Engineer: A tryptophan lies among the helices that form this site on FliS, a bacterial flagellar protein, and the design facing it is a 66-residue minibinder.

The target sequence is: MSINSMGYEAYRKTQIQTADQGSLILMCYDGAINSLKKAREAQQEHDYQTRAHALGKAQNILWELTNSLNHSAGEIADNLESLYNYMIRRIVDAGYHNSIEPIDEVISYLQELKGSWEQIIKKSS

The starting binder is: MKSPLEKVKEFLEEALEKAGSDNPAIAREFLQRVFIFPLPGESQEEATERFKKRLLRVLDGIDDDQ

Backbone model:
């Protein structure tokens, strides 16, 4: 059992508990990306129990992002909702068909969006 | 025809340009307007705490009865 793995978990809980809104959104993106990477690895190892749990975690994070949207913010909220719902459908499809391609597609989208959000958040600090 | 991803990226680039030219705090306020929107009767602080609790449950599987 790795001491770094246990320390990372405690650090992550504290980080979430003390985070502001911008940091929380970035943590959601990191959490979803990491869960999808874990699902990808688990599928390659034929560990379908770990895979299902990891895919579920990514879905739940995206659902939380979607439910947090302010639809009075205009087209940006509608476009984000559409994109997050598409990602969730792709994750469900990956689980149903035991496929990796939808996992990689969603990771790619999340990495691009995270980059854009980081630019905005860094400038606001 | 632009994809939803491309439309979002373009919107964020425009928001970043406007924030950078006027006031750095505007970009932060913009992000707070888009995400973690309060429920009726809820303050922004309460909405953020609610979101944290839900995120902790999703990421760590912690049974939060506090």
């Amino acid at each position: 059992m790795s001491i770094n793995s246990m320390g990372y978990e405690a650090y992550r809980k504290t980080q979430i508990q003390t985070a502001d809104q911008g940091s929380l959104i970035l943590m959601c993106y990191d959490g979803a990306i990491n869960s999808l990477k874990k699902a990808r690895e688990a599928q390659q190892e034929h560990d379908y129990q770990t895979r299902a749990h990891a895919l579920g975690k990514a879905q739940n994070i995206l659902w939380e992002l979607t439910n947090s949207l302010n639809h009075s913010a205009g087209e940006i909220a509608d476009n984000l909702e559409s994109l997050y719902n598409y990602m969730i459908r792709r994750i469900v499809d990956a689980g149903y068909h035991n496929s990796i391609e939808p996992i990689d597609e969603v990771i790619s989208y999340l990495q691009e969006l995270k980059g854009s959000w980081e630019q905005i958040i860094k400038k606001s600090s | 025809m632009k994809s939803p991803l491309e439309k979002v990226k373009e919107f964020l680039e425009e928001a970043l340009e406007k924030a950078g030219s006027d006031n750095p705090a505007i970009a932060r306020e913009f992000l707070q307007r888009v995400f973690i929107f309060p429920l009726p009767g809820e303050s922004q602080e309460e909405a953020t705490e609610r979101f944290k609790k839900r995120l902790l449950r999703v990421l760590d599987g912690i049974d939060d009865d506090q």

How do they meet?

Analyst: Binder residues Leu12 in helix 1, Leu31 in helix 2 and Phe35 in the following loop gather around that tryptophan, target Trp117. The loop pairs its backbone with target Ser68 and Asn70, while helix 3 lies across target Ile16, Leu24 and Ile61. Every structure and every verdict on binding here comes from computation, not experiment. Each mutant is compared with the parent, the best design so far.

Engineer: What happens with F37W and R54H? In the loop, Phe37 shares a backbone hydrogen bond with target Ser68 and touches Asn70. In helix 3, Arg54 forms a salt bridge with target Glu64.

Analyst: The calculation has no preference, so the parent stays. Trp37 keeps both contacts, His54 hydrogen-bonds to Glu64, and the backbone of binder Gly61 gains a bond to target Lys57. The salt bridge appears replaceable.

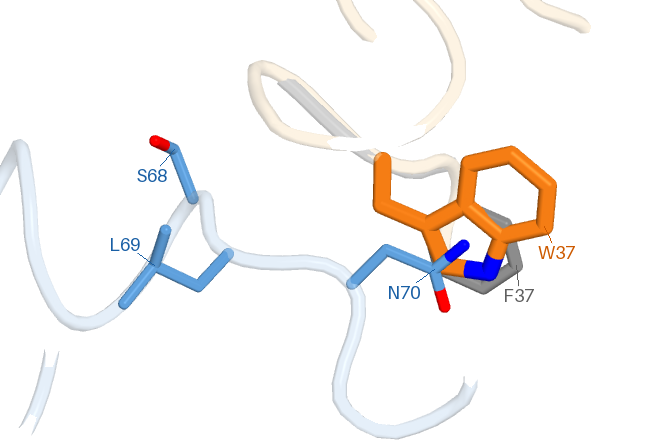
F37W is shown with the old side chain in gray, the new one in orange, and target Ser68, Leu69 and Asn70 in blue. In every panel, a dashed line is a polar contact in that particular model; some don't hold up in repeat predictions, and the text doesn't count them.

Engineer: And Q32S, where the glutamine in helix 2 rests against target Gln21?

Analyst: It ranks level with the parent. Serine only grazes Gln21, and binder Arg28 loses contact with target Ser124, suggesting that neither contact matters much.

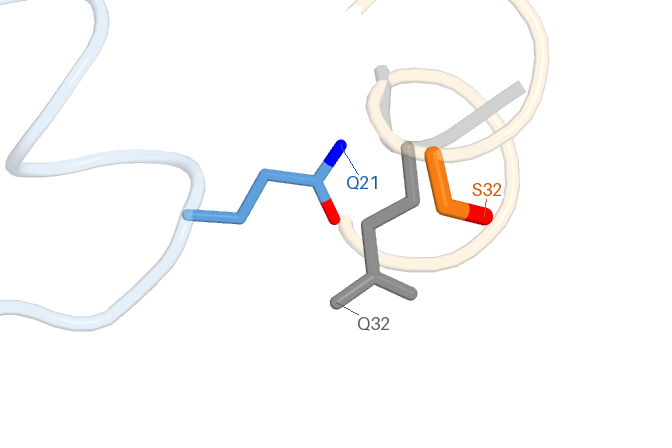
Q32S is shown beside target Gln21.

Engineer: Suppose R54H comes with L56Q, both in helix 3. Arg54 pairs with target Glu64, and Leu56 touches target Lys13, Ile16 and Gln17.

Analyst: The pair is neither favored nor disfavored. His54 again hydrogen-bonds to Glu64, while Gln56 keeps Lys13 and Ile16 but loses Gln17. Glutamine's methylene groups probably supply enough of leucine's packing.

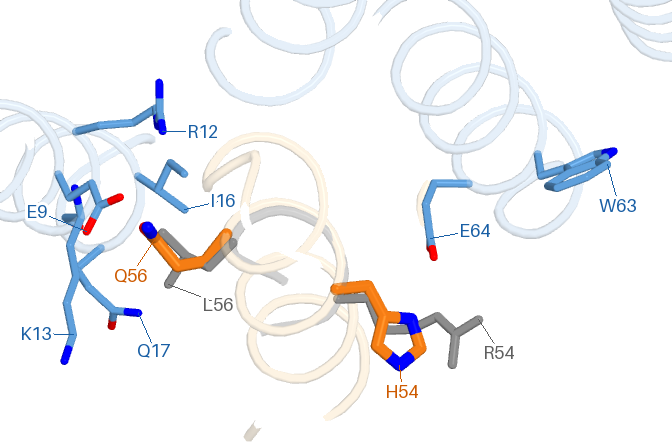
L56Q and R54H are shown with target residues including Lys13, Ile16, Gln17 and Glu64.

Engineer: How about V34K with L55E? Val34 ends helix 2 with a backbone bond to target Asn70, and Leu55 in helix 3 sits against target Ile16 and Cys28.

Analyst: This mutant is strongly disfavored by the calculation. No reliable binding arrangement is predicted, so there are no new contacts to describe. Burying a charge on nonpolar surface is a plausible cause, but either change, or both, could be responsible.

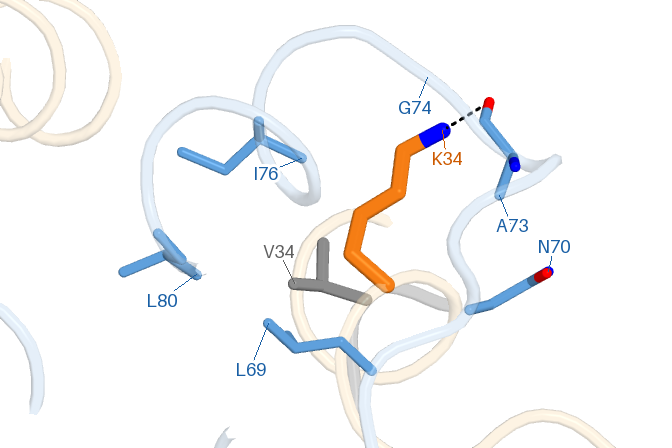
V34K is shown with target residues including Asn70, Ala73 and Ile76.

Engineer: What of K9L in helix 1? The lysine makes a salt bridge with target Glu112.

Analyst: The ranking hardly moves. Leucine still leans on Glu112, though the charge pairing is gone, and binder Gln32 leaves target Gln21. Salt bridges exposed to water often contribute little, which may apply here.

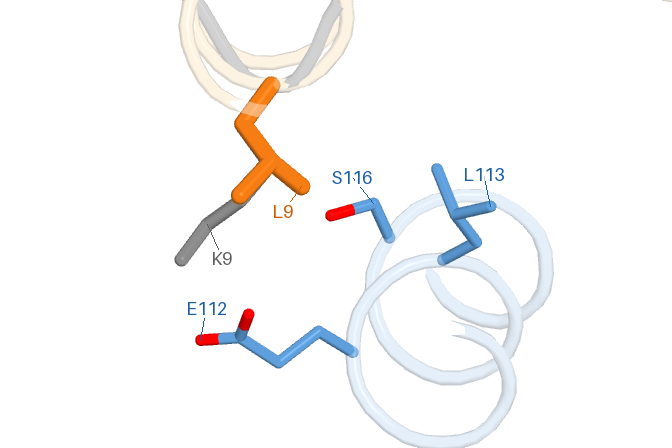
K9L is shown with target Glu112, Leu113 and Ser116.

Engineer: Take P24Q with I36V. Pro24 in helix 2 just brushes target Lys123 and Ser124. In the loop, Ile36 touches target Gln21, Leu24 and Ile25 and pairs its backbone with Ser68.

Analyst: The calculation rates it about the same. Gln24 has no stable contact, and Val36 keeps only Gln21. Binder Phe35 and Phe37 lose backbone bonds and Phe51 leaves target Cys28, while binder Leu55 gains target Leu24. The contacts don't explain why those losses cost so little.

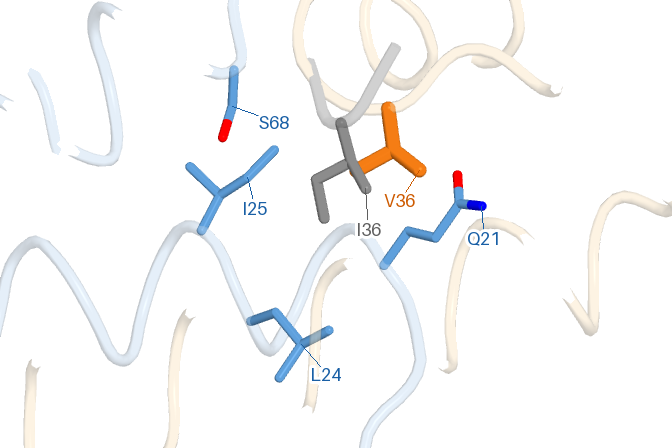
I36V is shown with target Gln21, Leu24, Ile25 and Ser68.

Engineer: And L55W, replacing the leucine that lies on target Ile16 and Cys28?

Analyst: It comes out even. Trp55 touches target Cys28 and Ile61. In the binder's loop, Phe35 and Ile36 lose backbone bonds, and Phe35 leaves target Leu65. A large nonpolar ring seems to fit, perhaps at some expense to the loop.

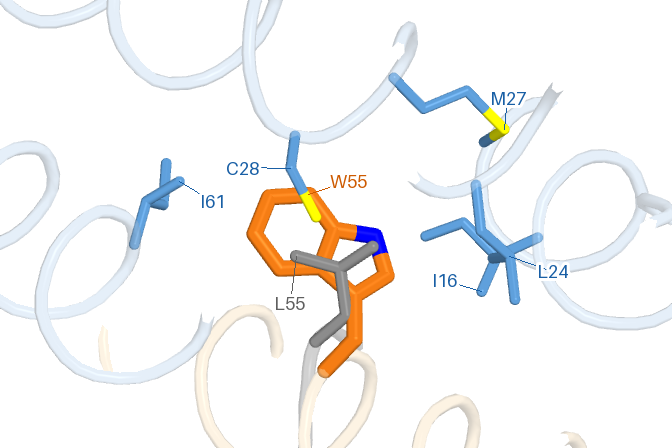
L55W is shown with target residues including Ile16, Cys28 and Ile61.

Engineer: What does L16F do? Leu16 in helix 1 meets target Gln119, Ile120 and Lys123.

Analyst: The result is neutral, and the starting design remains the parent. Phenylalanine meets the same residues, so its extra bulk apparently finds nothing more to cover.

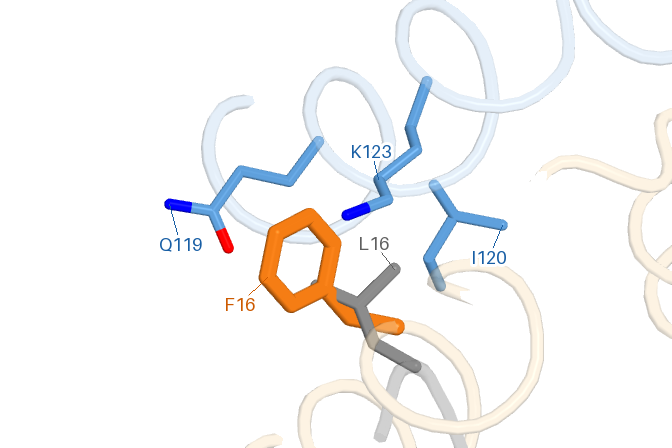
L16F is shown with target Gln119, Ile120 and Lys123.

Engineer: How about D60L in helix 3, where the aspartate rests against target Lys13?

Analyst: The calculation favors it, and this mutant becomes the parent. Leu60 touches target Arg12, Lys13 and Ile16. Binder Leu55 also gains target Leu24, and binder Leu59 gains Ile16. An acid might look natural beside arginine and lysine, but their long carbon stems also offer nonpolar surface, which leucine probably covers together with Ile16.

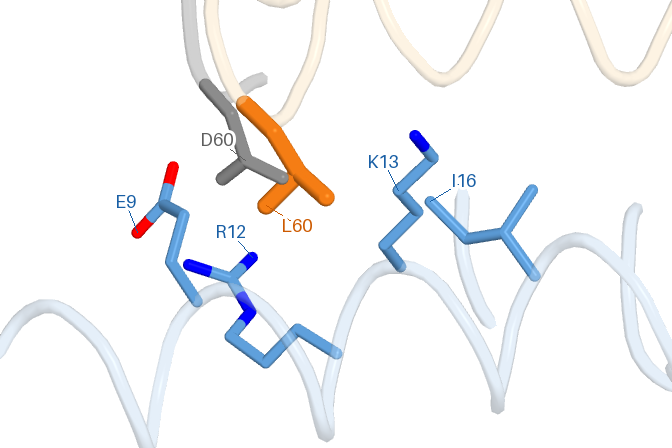
D60L is shown with target Glu9, Arg12, Lys13 and Ile16.

Engineer: With Leu60 in place, what about A27M? The alanine in helix 2 touches target Ile120.

Analyst: Mutant and parent rank alike, so alanine stays. Methionine keeps Ile120 and reaches target Ser124, possibly too near the edge of the site to help.

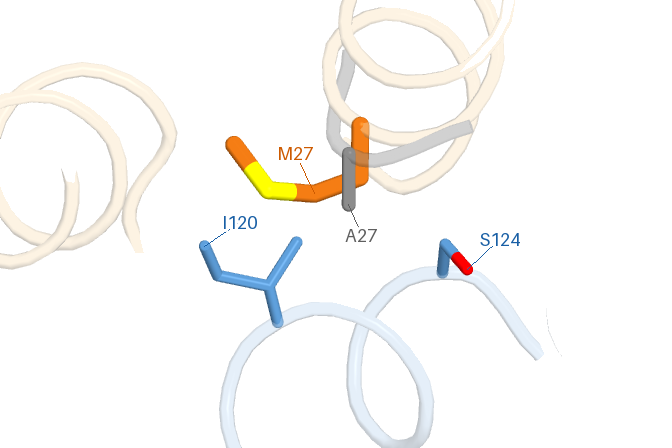
A27M is shown with target Ile120 and Ser124.

Engineer: Consider A15V with F37K. Ala15 in helix 1 has no consistent target contact, and Phe37 has its backbone bond to target Ser68 and its contact with Asn70.

Analyst: This mutant is favored, and both changes pass into the parent. Val15 reaches target Ile120, while Lys37 preserves phenylalanine's contacts. Binder Phe30 gains target Ile76, although binder Ile36 and Phe51 lose target Ile25 and Glu64, respectively. Added nonpolar packing on Ile120 is a reasonable explanation, but no mutant separates the two changes.

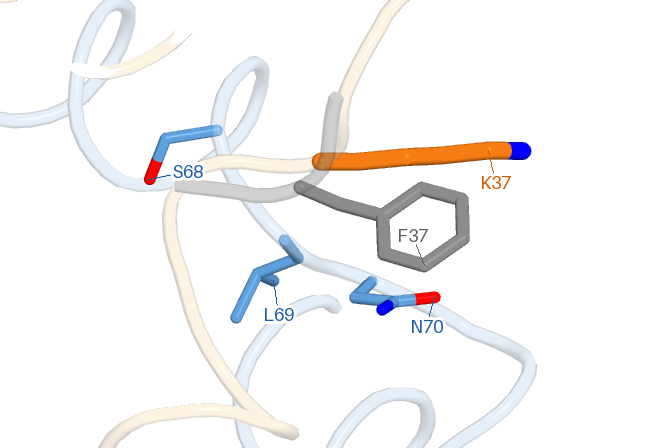
F37K is shown with target Ser68, Leu69 and Asn70.

Engineer: And I36Q? In this parent, the isoleucine touches target Gln21 and bonds through its backbone to Ser68.

Analyst: The calculation is indifferent, so isoleucine stays. Gln36 retains only the backbone bond. Binder Lys37 loses its own bond to Ser68, Phe35 now touches that serine, and Phe51 leaves target Cys28. As with valine earlier, the side chain here seems to matter little.

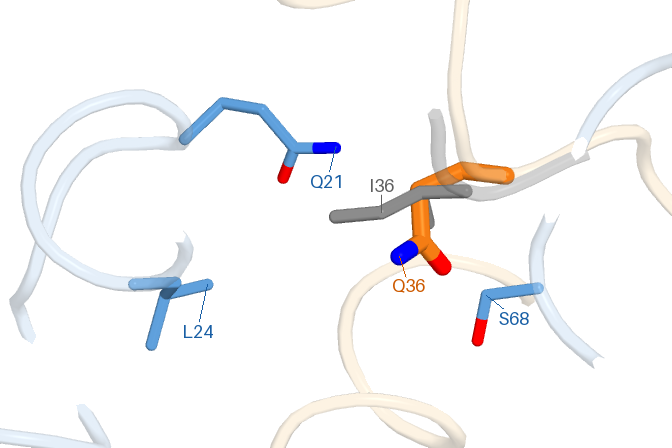
I36Q is shown with target Gln21, Leu24 and Ser68.

Engineer: What about L31I in helix 2? Leu31 lies against target Trp117 and Ile120, with a backbone bond to Gln21.

Analyst: It ties with the parent and is not kept. Ile31 touches target Gln21, Ile120 and Ile121, giving up Trp117 and the bond, while binder Phe51 regains target Glu64. This looks like an even trade.

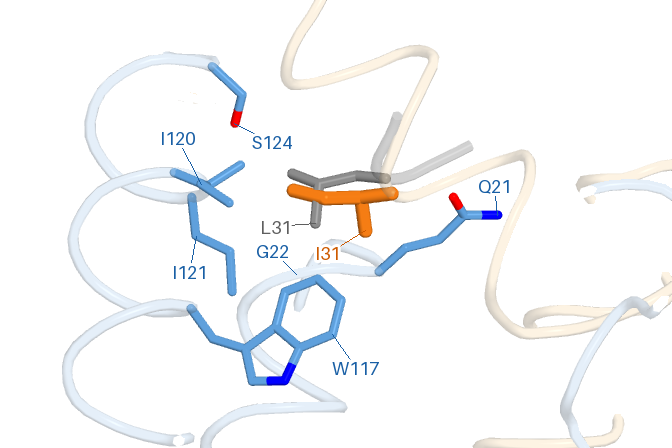
L31I is shown with target residues including Gln21, Trp117, Ile120 and Ile121.

Engineer: How does L12V fare? Leu12 in helix 1 sits against target Ser116, Trp117 and Ile120.

Analyst: It is strongly favored by the calculation and becomes the parent. Valine touches the same residues, but binder Val8 now reaches target Trp117, Pro4 reaches target Leu83, and Val34 reaches target Ile76. Binder Phe30, Leu31 and Phe35 lose target Ile76, Trp117 and Leu69, respectively. The shorter side chain may let helix 1 settle closer.

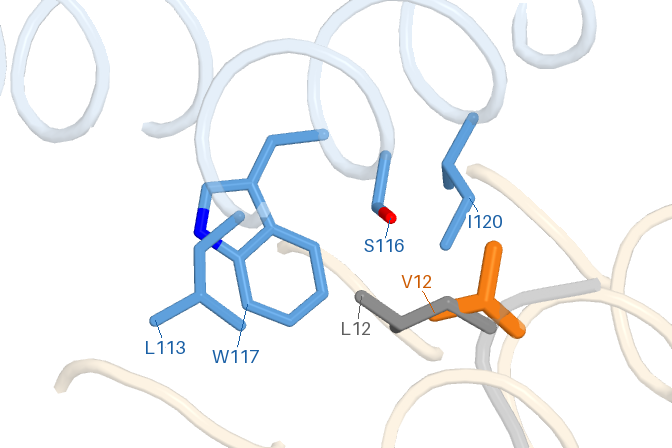
L12V is shown with target Leu113, Ser116, Trp117 and Ile120.

Engineer: And V12I, replacing that valine against target Ser116, Trp117 and Ile120?

Analyst: The calculation disfavors it, so valine stays. Isoleucine keeps those neighbors and binder Ala19 gains target Lys123, but binder Val8 loses Trp117. Isoleucine branches like valine yet is as large as leucine, so size is the likelier reason valine outranks both.

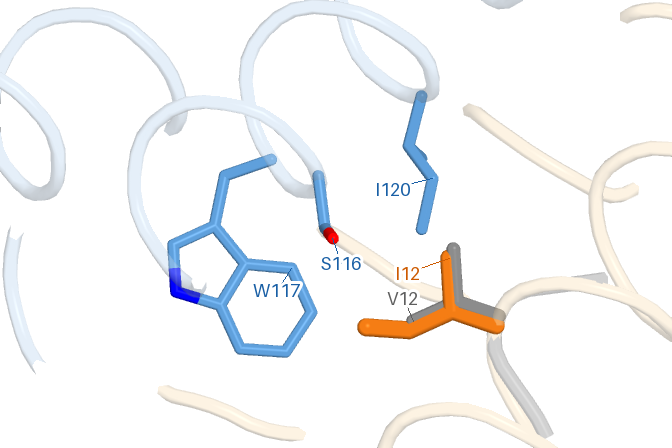
V12I is shown with target Ser116, Trp117 and Ile120.

Engineer: What happens with T48I in helix 3? The threonine touches target Gln21 and hydrogen-bonds to it.

Analyst: That mutant is disfavored. Isoleucine still touches Gln21 but has no hydroxyl to bond with it. Binder Leu31 and Phe35 gain backbone bonds to Gln21, and Phe35 regains target Leu69, while binder Val8 and Pro24 lose target Trp117 and Ser124, respectively. The cost may come from the missing threonine bond or from the wider shift.

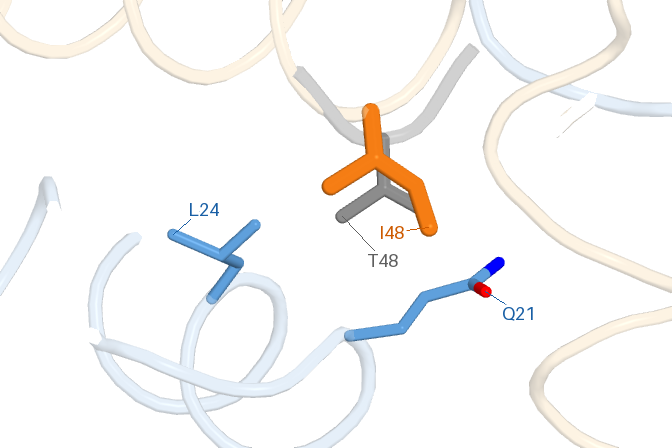
T48I is shown with target Gln21 and Leu24.

Engineer: Which design ranks highest overall?

Analyst: The one carrying L12V, A15V, F37K and D60L. The calculation strongly favors it over the start, and its interface is predicted with confidence.

Its sequence is: MKSPLEKVKEFVEEVLEKAGSDNPAIAREFLQRVFIKPLPGESQEEATERFKKRLLRVLLGIDDDQ

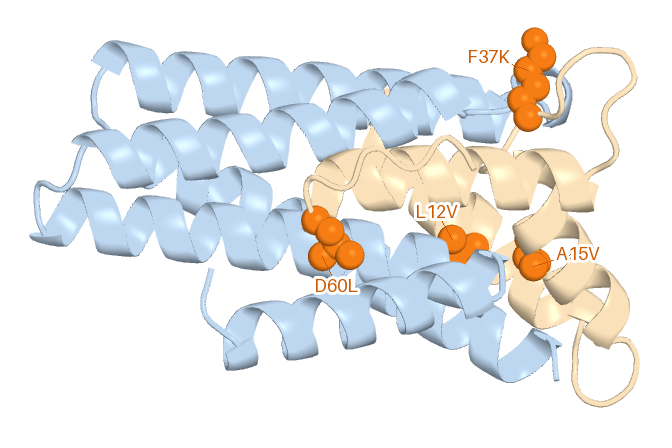
The whole final complex is shown with the target in pale blue, the binder in pale orange, and the side chains that differ from the start as orange spheres.

Engineer: So what does this target want from a binder?

Analyst: The predictions favor closely fitted nonpolar side chains around target Trp117 and Ile120, supplied by binder Val8, Val12, Val15, Phe30, Leu31 and Phe35. At position 12, valine is preferred to the larger leucine and isoleucine, whereas the support for Val15 is shared with Lys37. Binder positions 34 and 37 hold target Asn70 and Ser68 through the backbone, and 37 accepts aromatic or basic side chains.

Along helix 3, the predictions favor a nonpolar face built from Phe51, Leu55, Val58 and Leu59, extended by leucine rather than aspartate at 60, with threonine at 48 to hydrogen-bond to target Gln21. They argue against isoleucine at 48 and against combining lysine at 34 with glutamate at 55. Extra bulk at 16, 27 or 55 brings no predicted gain, and the salt bridges from 9 and 54 appear optional.